Engineer: A phenylalanine on a helix, flanked by serine and glutamate, marks this site on a nucleotidyl transferase of the AbiEii/AbiGii toxin family from Thermoprotei.

The target sequence is: MSIRIYLRRREQREIAELQDIVVSVLYRVLKPPPVLHGGTVIWRVYKSPRFSEDLDLYHENPTLYRSQLEREMESFELTLRKLRETANAVFMVVGDRREVRVEFTKRDMSSVSVEAEFELVDGGFIVVRTLPPELLLREKVQAYIERRKARDLYDVYYLLSHLDPRSVREELQRLLACLDEPPRDWGELRVLILKGLPPSFETVRERILGALR

The starting minibinder, 72 residues long, is: SYIDRLKIFLLYLLNPKNKVPLIEGKGRDGITLEDREAYAERLIRERESKGEITEEEADKLIKEVKEELRKM

In silico complex, binder last:
């Protein structure tokens, strides 16, 4: 069954359809291939039920390809907007009525990346580069420590079923001080879970503590 | 338009010179013209069944996409 079945809200479905286009263009245009990370790859590659809006990638110099990206997006009647560059990042917004935010971290992660299948909304996939689950978990642990968002802790919980917990023991230990209380937005997680029910915070906490024992 | 964007994306995705989406249970090298046509038709019919495009729009789009895929 395709992920389209679980995208019951029009907004989510339209964003996911745009993501298919944007990811396809990024992998056609950017050289070397970028490395996807963040929530959307956990969703589309690792099959998490958690909807994710943004595209997060590693690439050292995406602005070199700005004109090519603009031309390819325009052929889809999409506009590349709000391109901003800092020393460490490039931010883009792509869309028409609906928009997808794209964030590049200016870093070469090719040596630690893996080839993976990014599932398309209507079935099938495109080939992308992403991080193995252990590195994605490490990034989400850091994100949770810094921002205390329910979706980041959920992603840690989800990724634990895709790796040997012993391989991420040190990362999980960093979370211990943050597990005394749920994040303030735990109740908002349910709108992001496309399939089934979100776990309780206590279930997530016990899974993490259990992995440490 | 939505229909034009959908047509362009299907032709972009299903071009045999690019990596073609794998159909579940098949490797990339096993993807035939017939498989690409079936993928496009299924995608378009699902949108019709959800009321996102009309039957007339779907019939026209399917015909146009199949014609273009056969030229590739």
């Amino acid at each position: 069954m395709s992920i389209r079945i679980y995208l019951r809200r029009r907004e989510q479905r339209e964003i996911a359809e745009l993501q298919d286009i944007v990811v396809s263009v990024l992998y056609r245009v950017l050289k070397p291939p970028p490395v996807l990370h963040g929530g959307t790859v956990i969703w589309r590659v690792y099959k998490s039920p958690r909807f994710s809006e943004d595209l997060d990638l590693y690439h050292e110099n995406p602005t070199l390809y700005r004109s090519q990206l603009e031309r390819e997006m325009e052929s889809f009647e999409l506009t590349l907007r709000k391109l901003r560059e800092t020393a460490n990042a490039v931010f883009m917004v792509v869309g028409d009525r609906r928009e997808v935010r794209v964030e590049f971290t200016k870093r070469d992660m090719s040596s630690v990346s893996v080839e993976a299948e990014f599932e398309l909304v209507d079935g099938g996939f495109i080939v992308v580069r992403t991080l193995p689950p252990e590195l994605l978990l490490r990034e989400k642990v850091q994100a949770y420590i810094e921002r205390r968002k329910a979706r980041d802790l959920y992603d840690v919980y989800y990724l634990l079923s895709h790796l040997d917990p012993r391989s991420v023991r040190e990362e999980l230990q960093r979370l211990l001080a943050c597990l005394d209380e749920p994040p303030r937005d735990w109740g908002e997680l349910r709108v992001l879970i496309l399939k089934g029910l979100p776990p309780s915070f206590e279930t997530v906490r016990e899974r993490i503590l259990g992995a440490l024992r | 338009s939505y229909i034009d964007r959908l047509k362009i994306f299907l032709l972009y995705l299903l071009n045999p010179k690019n990596k073609v989406p794998l159909i579940e249970g098949k490797g990339r090298d096993g993807i035939t013209l017939e498989d690409r046509e079936a993928y496009a038709e299924r995608l378009i019919r699902e949108r019709e069944s959800k009321g996102e495009i009309t039957e007339e729009e779907a019939d026209k789009l399917i015909k146009e996409v199949k014609e273009e895929l056969r030229k590739m």

How do they meet?

Analyst: The binder's first helix lies against that phenylalanine, target F76. The following loop passes target strand residue F125, and the second helix meets target D122 and G123. All structures and shifts in binding discussed here are computed, with no measurement to confirm them.

Engineer: Binder R5 rests on target I21, F76 and L78, hydrogen-bonds to the backbone of F76 and E77, and forms a salt bridge with D96. What does R5K do?

Analyst: It is predicted to bind more weakly, and no reliable pose emerges. Lysine keeps the charge, so arginine's branched, hydrogen-bonding tip probably matters too.

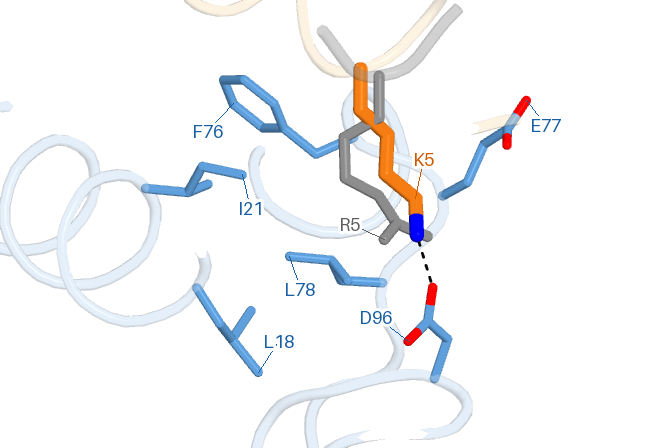
R5K is shown with the old side chain gray, the new one orange, and target residues including F76, E77 and D96 blue. Each close-up shows one of several predicted models, with close polar atoms joined by dashes; the text counts only contacts that most of the models share.

Engineer: And R5M, replacing the same arginine?

Analyst: That is expected to hurt badly. The binder's placement is uncertain, but methionine could plausibly offer only packing, without the charge or hydrogen-bond donors.

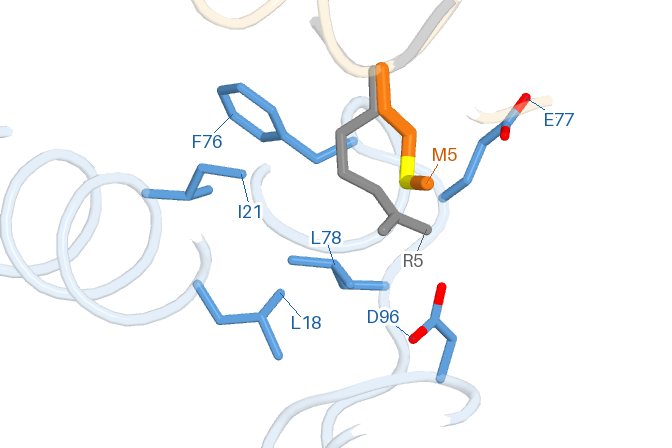
R5M is overlaid on the earlier pose, near target I21, F76 and D96.

Engineer: In the second helix, binder L43 sits against target D122. What about L43Y?

Analyst: Predicted binding is far worse, with no dependable arrangement of the complex. A tyrosine ring may be too bulky for that space.

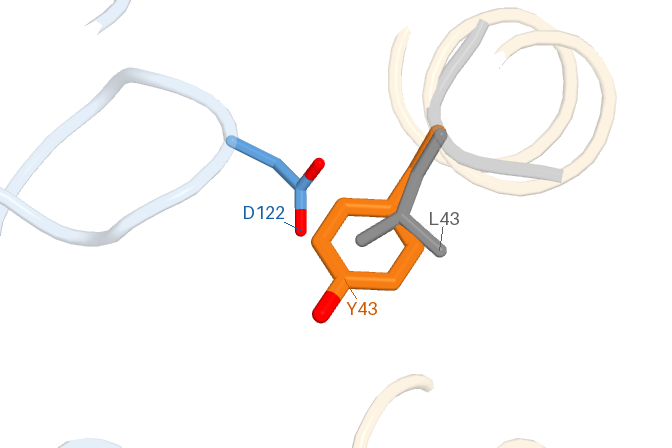
L43Y is overlaid on the earlier pose beside target D122.

Engineer: Binder Y39 lies on target G123 and hydrogen-bonds to its backbone. How does Y39E fare?

Analyst: It is predicted to bind much more weakly. Its contacts cannot be trusted, but glutamate removes the ring and may bring an unwelcome negative charge near target D122.

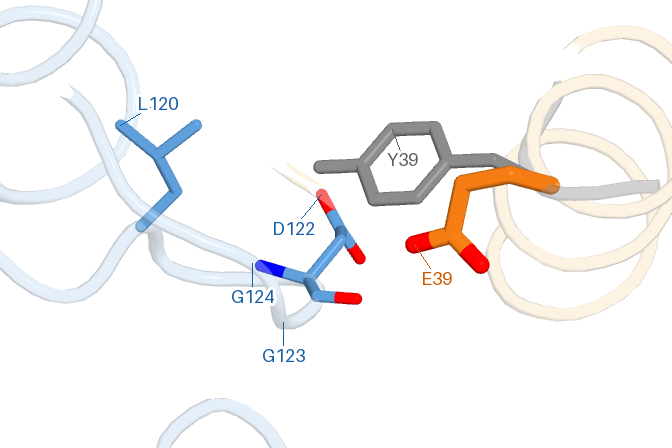
Y39E is overlaid on the earlier pose near target D122, G123 and G124.

Engineer: In the first helix, binder F9 touches target D20, I21 and F76, while binder Y12 touches target S24, R28 and F76. What happens with F9L+Y12L?

Analyst: The pair is expected to hurt greatly, and the binder has no convincing placement. Leucines may fit around F76 less well than the rings do, though neither substitution can be blamed alone.

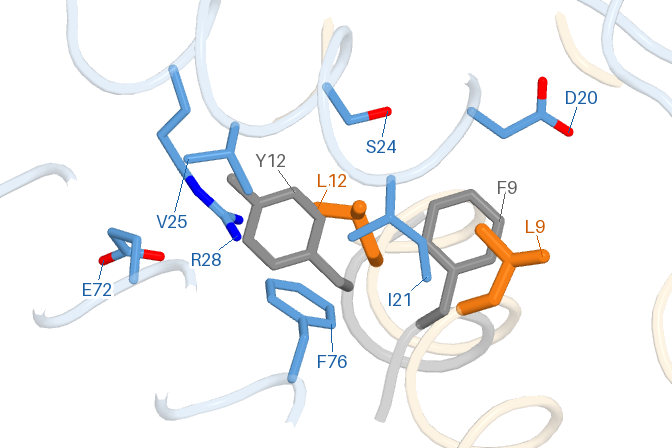
F9L+Y12L is shown with target residues including I21, S24, R28 and F76.

Engineer: Y12A+P21T changes that tyrosine along with binder loop residue P21, which only grazes target F125. What is the result?

Analyst: Predicted binding is about the same. A12 skims target R28 and F76, and T21 still just brushes F125. Binder V20 gains a backbone hydrogen bond with target V127, and binder L22 settles against target E117 and V127. Those gains may offset the lost ring, or the ring may be dispensable. The starting sequence remains the best design so far.

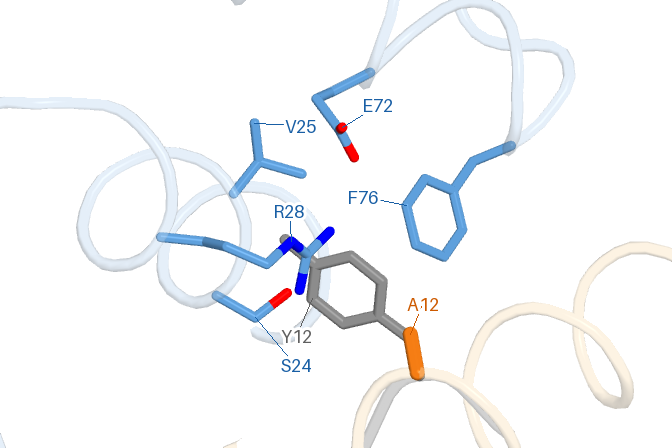
Y12A is shown near target S24, R28 and F76.

Engineer: Binder D4, in the first helix, lies close to the similarly charged target E77. What does D4N do?

Analyst: This variant is predicted to bind more tightly. N4 touches E77 and hydrogen-bonds to it, so the neutral amide probably turns a repulsion into an attraction at nearly the same size. D4N is carried forward.

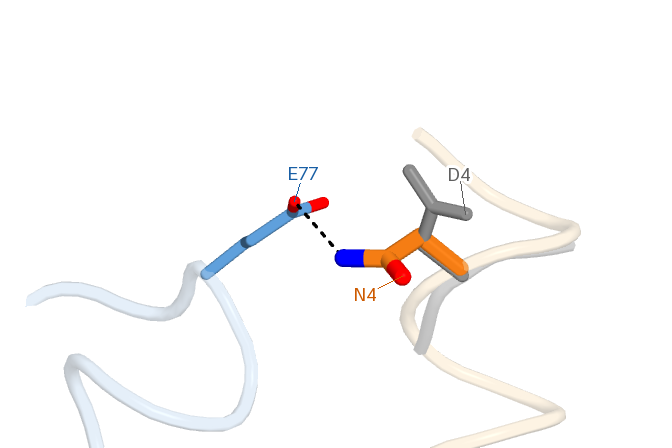
D4N is shown beside target E77.

Engineer: In that design, binder Y12 contacts target S24, R28 and F76 and hydrogen-bonds to the S24 backbone. The binder's own R28, in the loop, hardly reaches target V127. What about Y12L+R28K?

Analyst: It is predicted to bind far worse, with no clear pose. Both variants containing Y12L fare poorly, which casts suspicion on leucine, although it never appears alone. Since alanine is tolerated alongside P21T, leucine's branched shape may matter more than the missing ring.

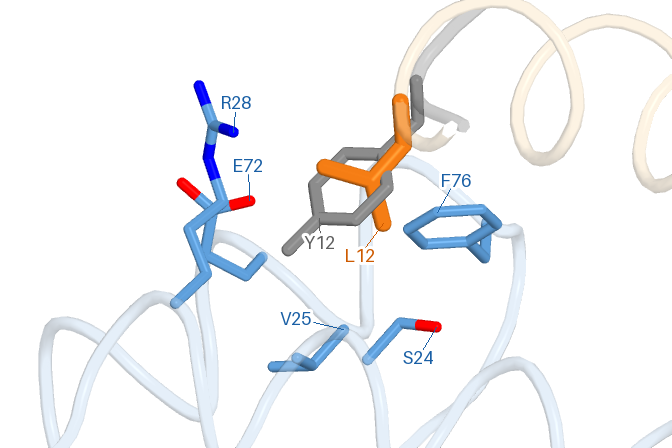
Y12L is shown near target S24, R28 and F76.

Engineer: Binder R47, in the second helix, forms salt bridges with target E17 and D122 while resting against the positive target R4. How does R47Q compare?

Analyst: It is expected to hurt severely, leaving the binding geometry unresolved. Losing the salt bridges presumably outweighs any relief from repulsion by R4.

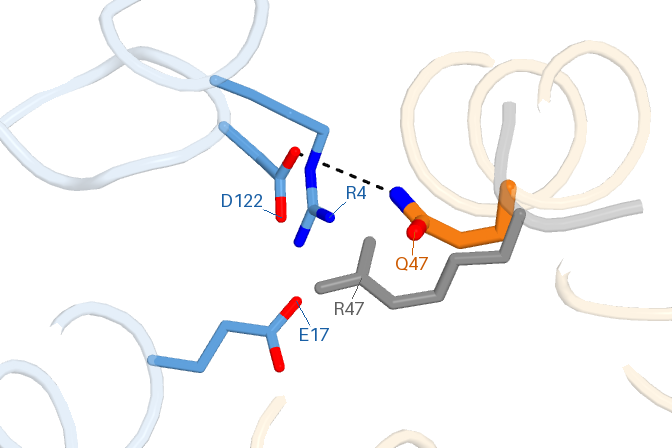
R47Q is shown with target R4, E17 and D122.

Engineer: At the binder's amino terminus, S1 makes a backbone hydrogen bond to target E77. And S1Y?

Analyst: The variant is predicted to bind more weakly. Y1 makes only glancing contact with E77, and the hydrogen bond is gone. The large ring may shift the terminus out of position.

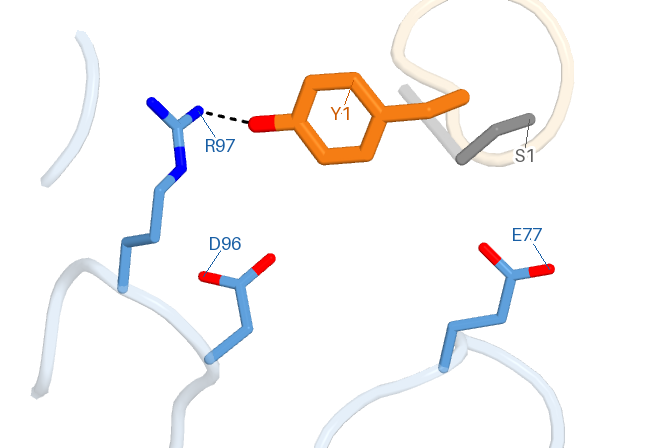
S1Y is shown near target E77, D96 and R97.

Engineer: In the best design so far, binder P21 lies against target F125 and V127 and shares a backbone hydrogen bond with F125. What does P21F do?

Analyst: It is predicted to bind much more tightly. F21 now rests on target L120. Binder V20 gains packing and a backbone hydrogen bond with target V127, and binder L22 reaches target E117. The ring probably supplies a useful hydrophobic contact, while removing proline may let the loop align better with the target strand. P21F is kept alongside D4N.

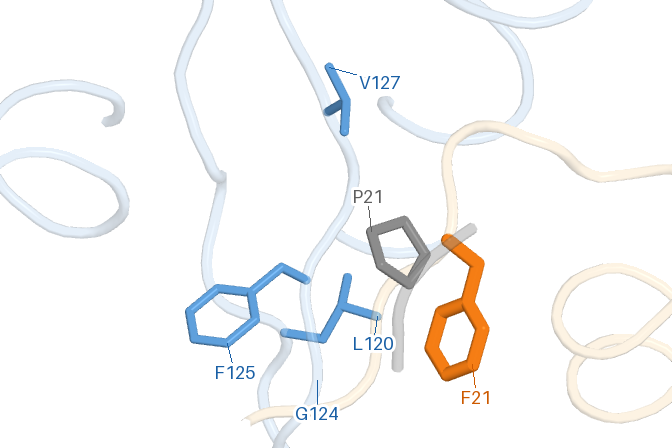
P21F is shown with target L120, G124, F125 and V127.

Engineer: Binder V20 now touches target I126 and V127, with that backbone bond, and binder L43 still meets target D122. What about V20N+L43V?

Analyst: Together they are expected to help. N20 retains the bond and packing with V127 but leaves I126, and V43 stays against D122. Binder L13 picks up target I126, and binder R42 gains a hydrogen bond to the D122 backbone. A smaller residue at 43 may let the helix settle, which would fit the tyrosine result, but the credit cannot be divided. Both substitutions are carried forward.

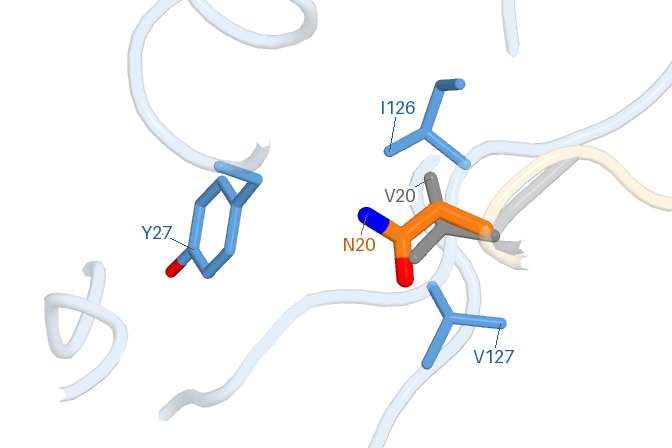
V20N is shown near target Y27, I126 and V127.

Engineer: Binder loop residue E52 forms a salt bridge with target R4 but sits near the negative target E17. How does E52W fare?

Analyst: Predicted binding is essentially unchanged. W52 leans on target R13. Binder E46 gains contact with target R4 and a salt bridge with R13, though it nears the negative D122, while binder R47 parts from R4. These trades may cancel, and the substitution is not kept.

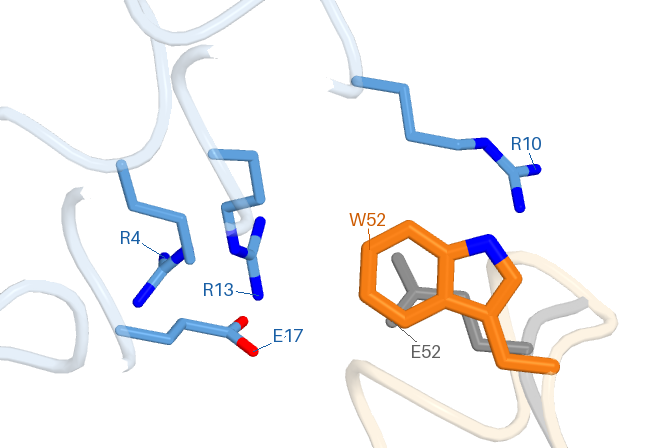
E52W is shown with target R4, R10, R13 and E17.

Engineer: And E52L, replacing the same glutamate?

Analyst: It is expected neither to help nor to hurt appreciably. L52 scarcely meets target R4, and binder E46 takes over that salt bridge, again approaching target D122. Compensation by E46 could explain both results at position 52. E52 stays.

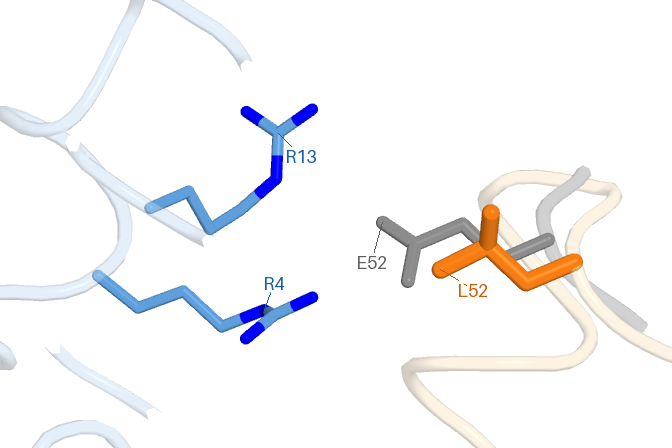
E52L is shown near target R4 and R13.

Engineer: Binder E24, in the loop, rests against target F125. What does E24D change?

Analyst: It is predicted to bind about equally well. D24 still touches F125, suggesting that the contact does not need glutamate's extra length. E24 is retained.

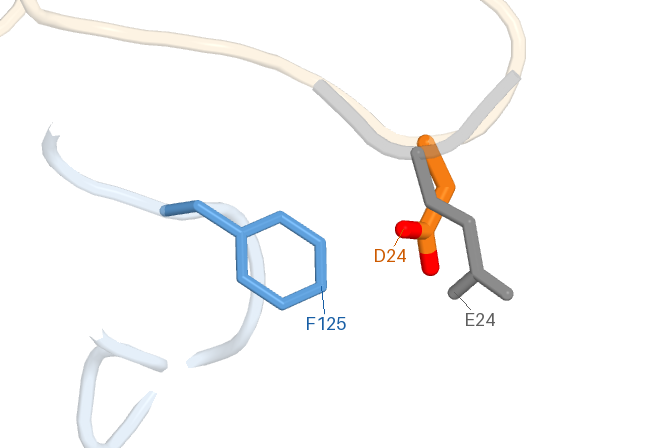
E24D is shown beside target F125.

Engineer: Which design ranks highest overall?

Analyst: The one carrying D4N+V20N+P21F+L43V. It is predicted to bind far better than the start, and its interface is modelled with confidence.

Its sequence is: SYINRLKIFLLYLLNPKNKNFLIEGKGRDGITLEDREAYAERVIRERESKGEITEEEADKLIKEVKEELRKM

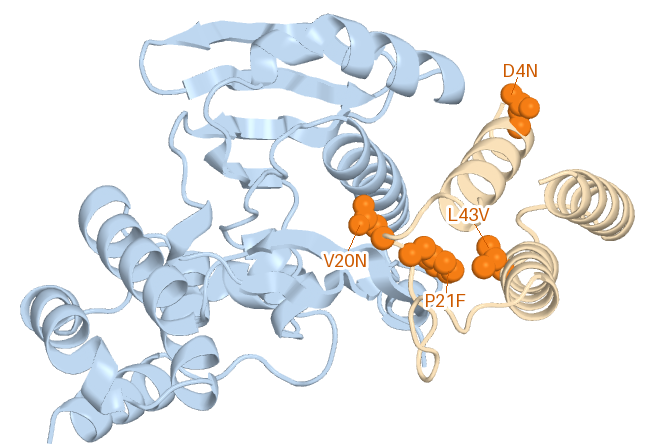
The whole final complex is shown with the target pale blue, the binder pale orange, and the side chains of D4N+V20N+P21F+L43V as orange spheres.

Engineer: What does this target want from a binder?

Analyst: Around target F76, the predictions favor arginine at binder position 5, combining packing, hydrogen bonds and a salt bridge, with a neutral amide at 4 and a small residue at 1 beside target E77. Binder F9 and Y12 cover this patch, though their separate contributions are unresolved.

Along the target strand, they favor a loop that pairs its backbone with F125 and V127 and places phenylalanine at binder position 21 against target L120. Near target D122 and G123, they favor tyrosine at binder position 39, a compact aliphatic residue at 43, and arginine at 47 bridging target E17 and D122. Binder positions 24 and 52 tolerate the substitutions tried.

The predictions argue against acidic residues at binder positions 4 and 39, tyrosine at 1 or 43, replacing R5 or R47 and, less certainly, leucine at 12.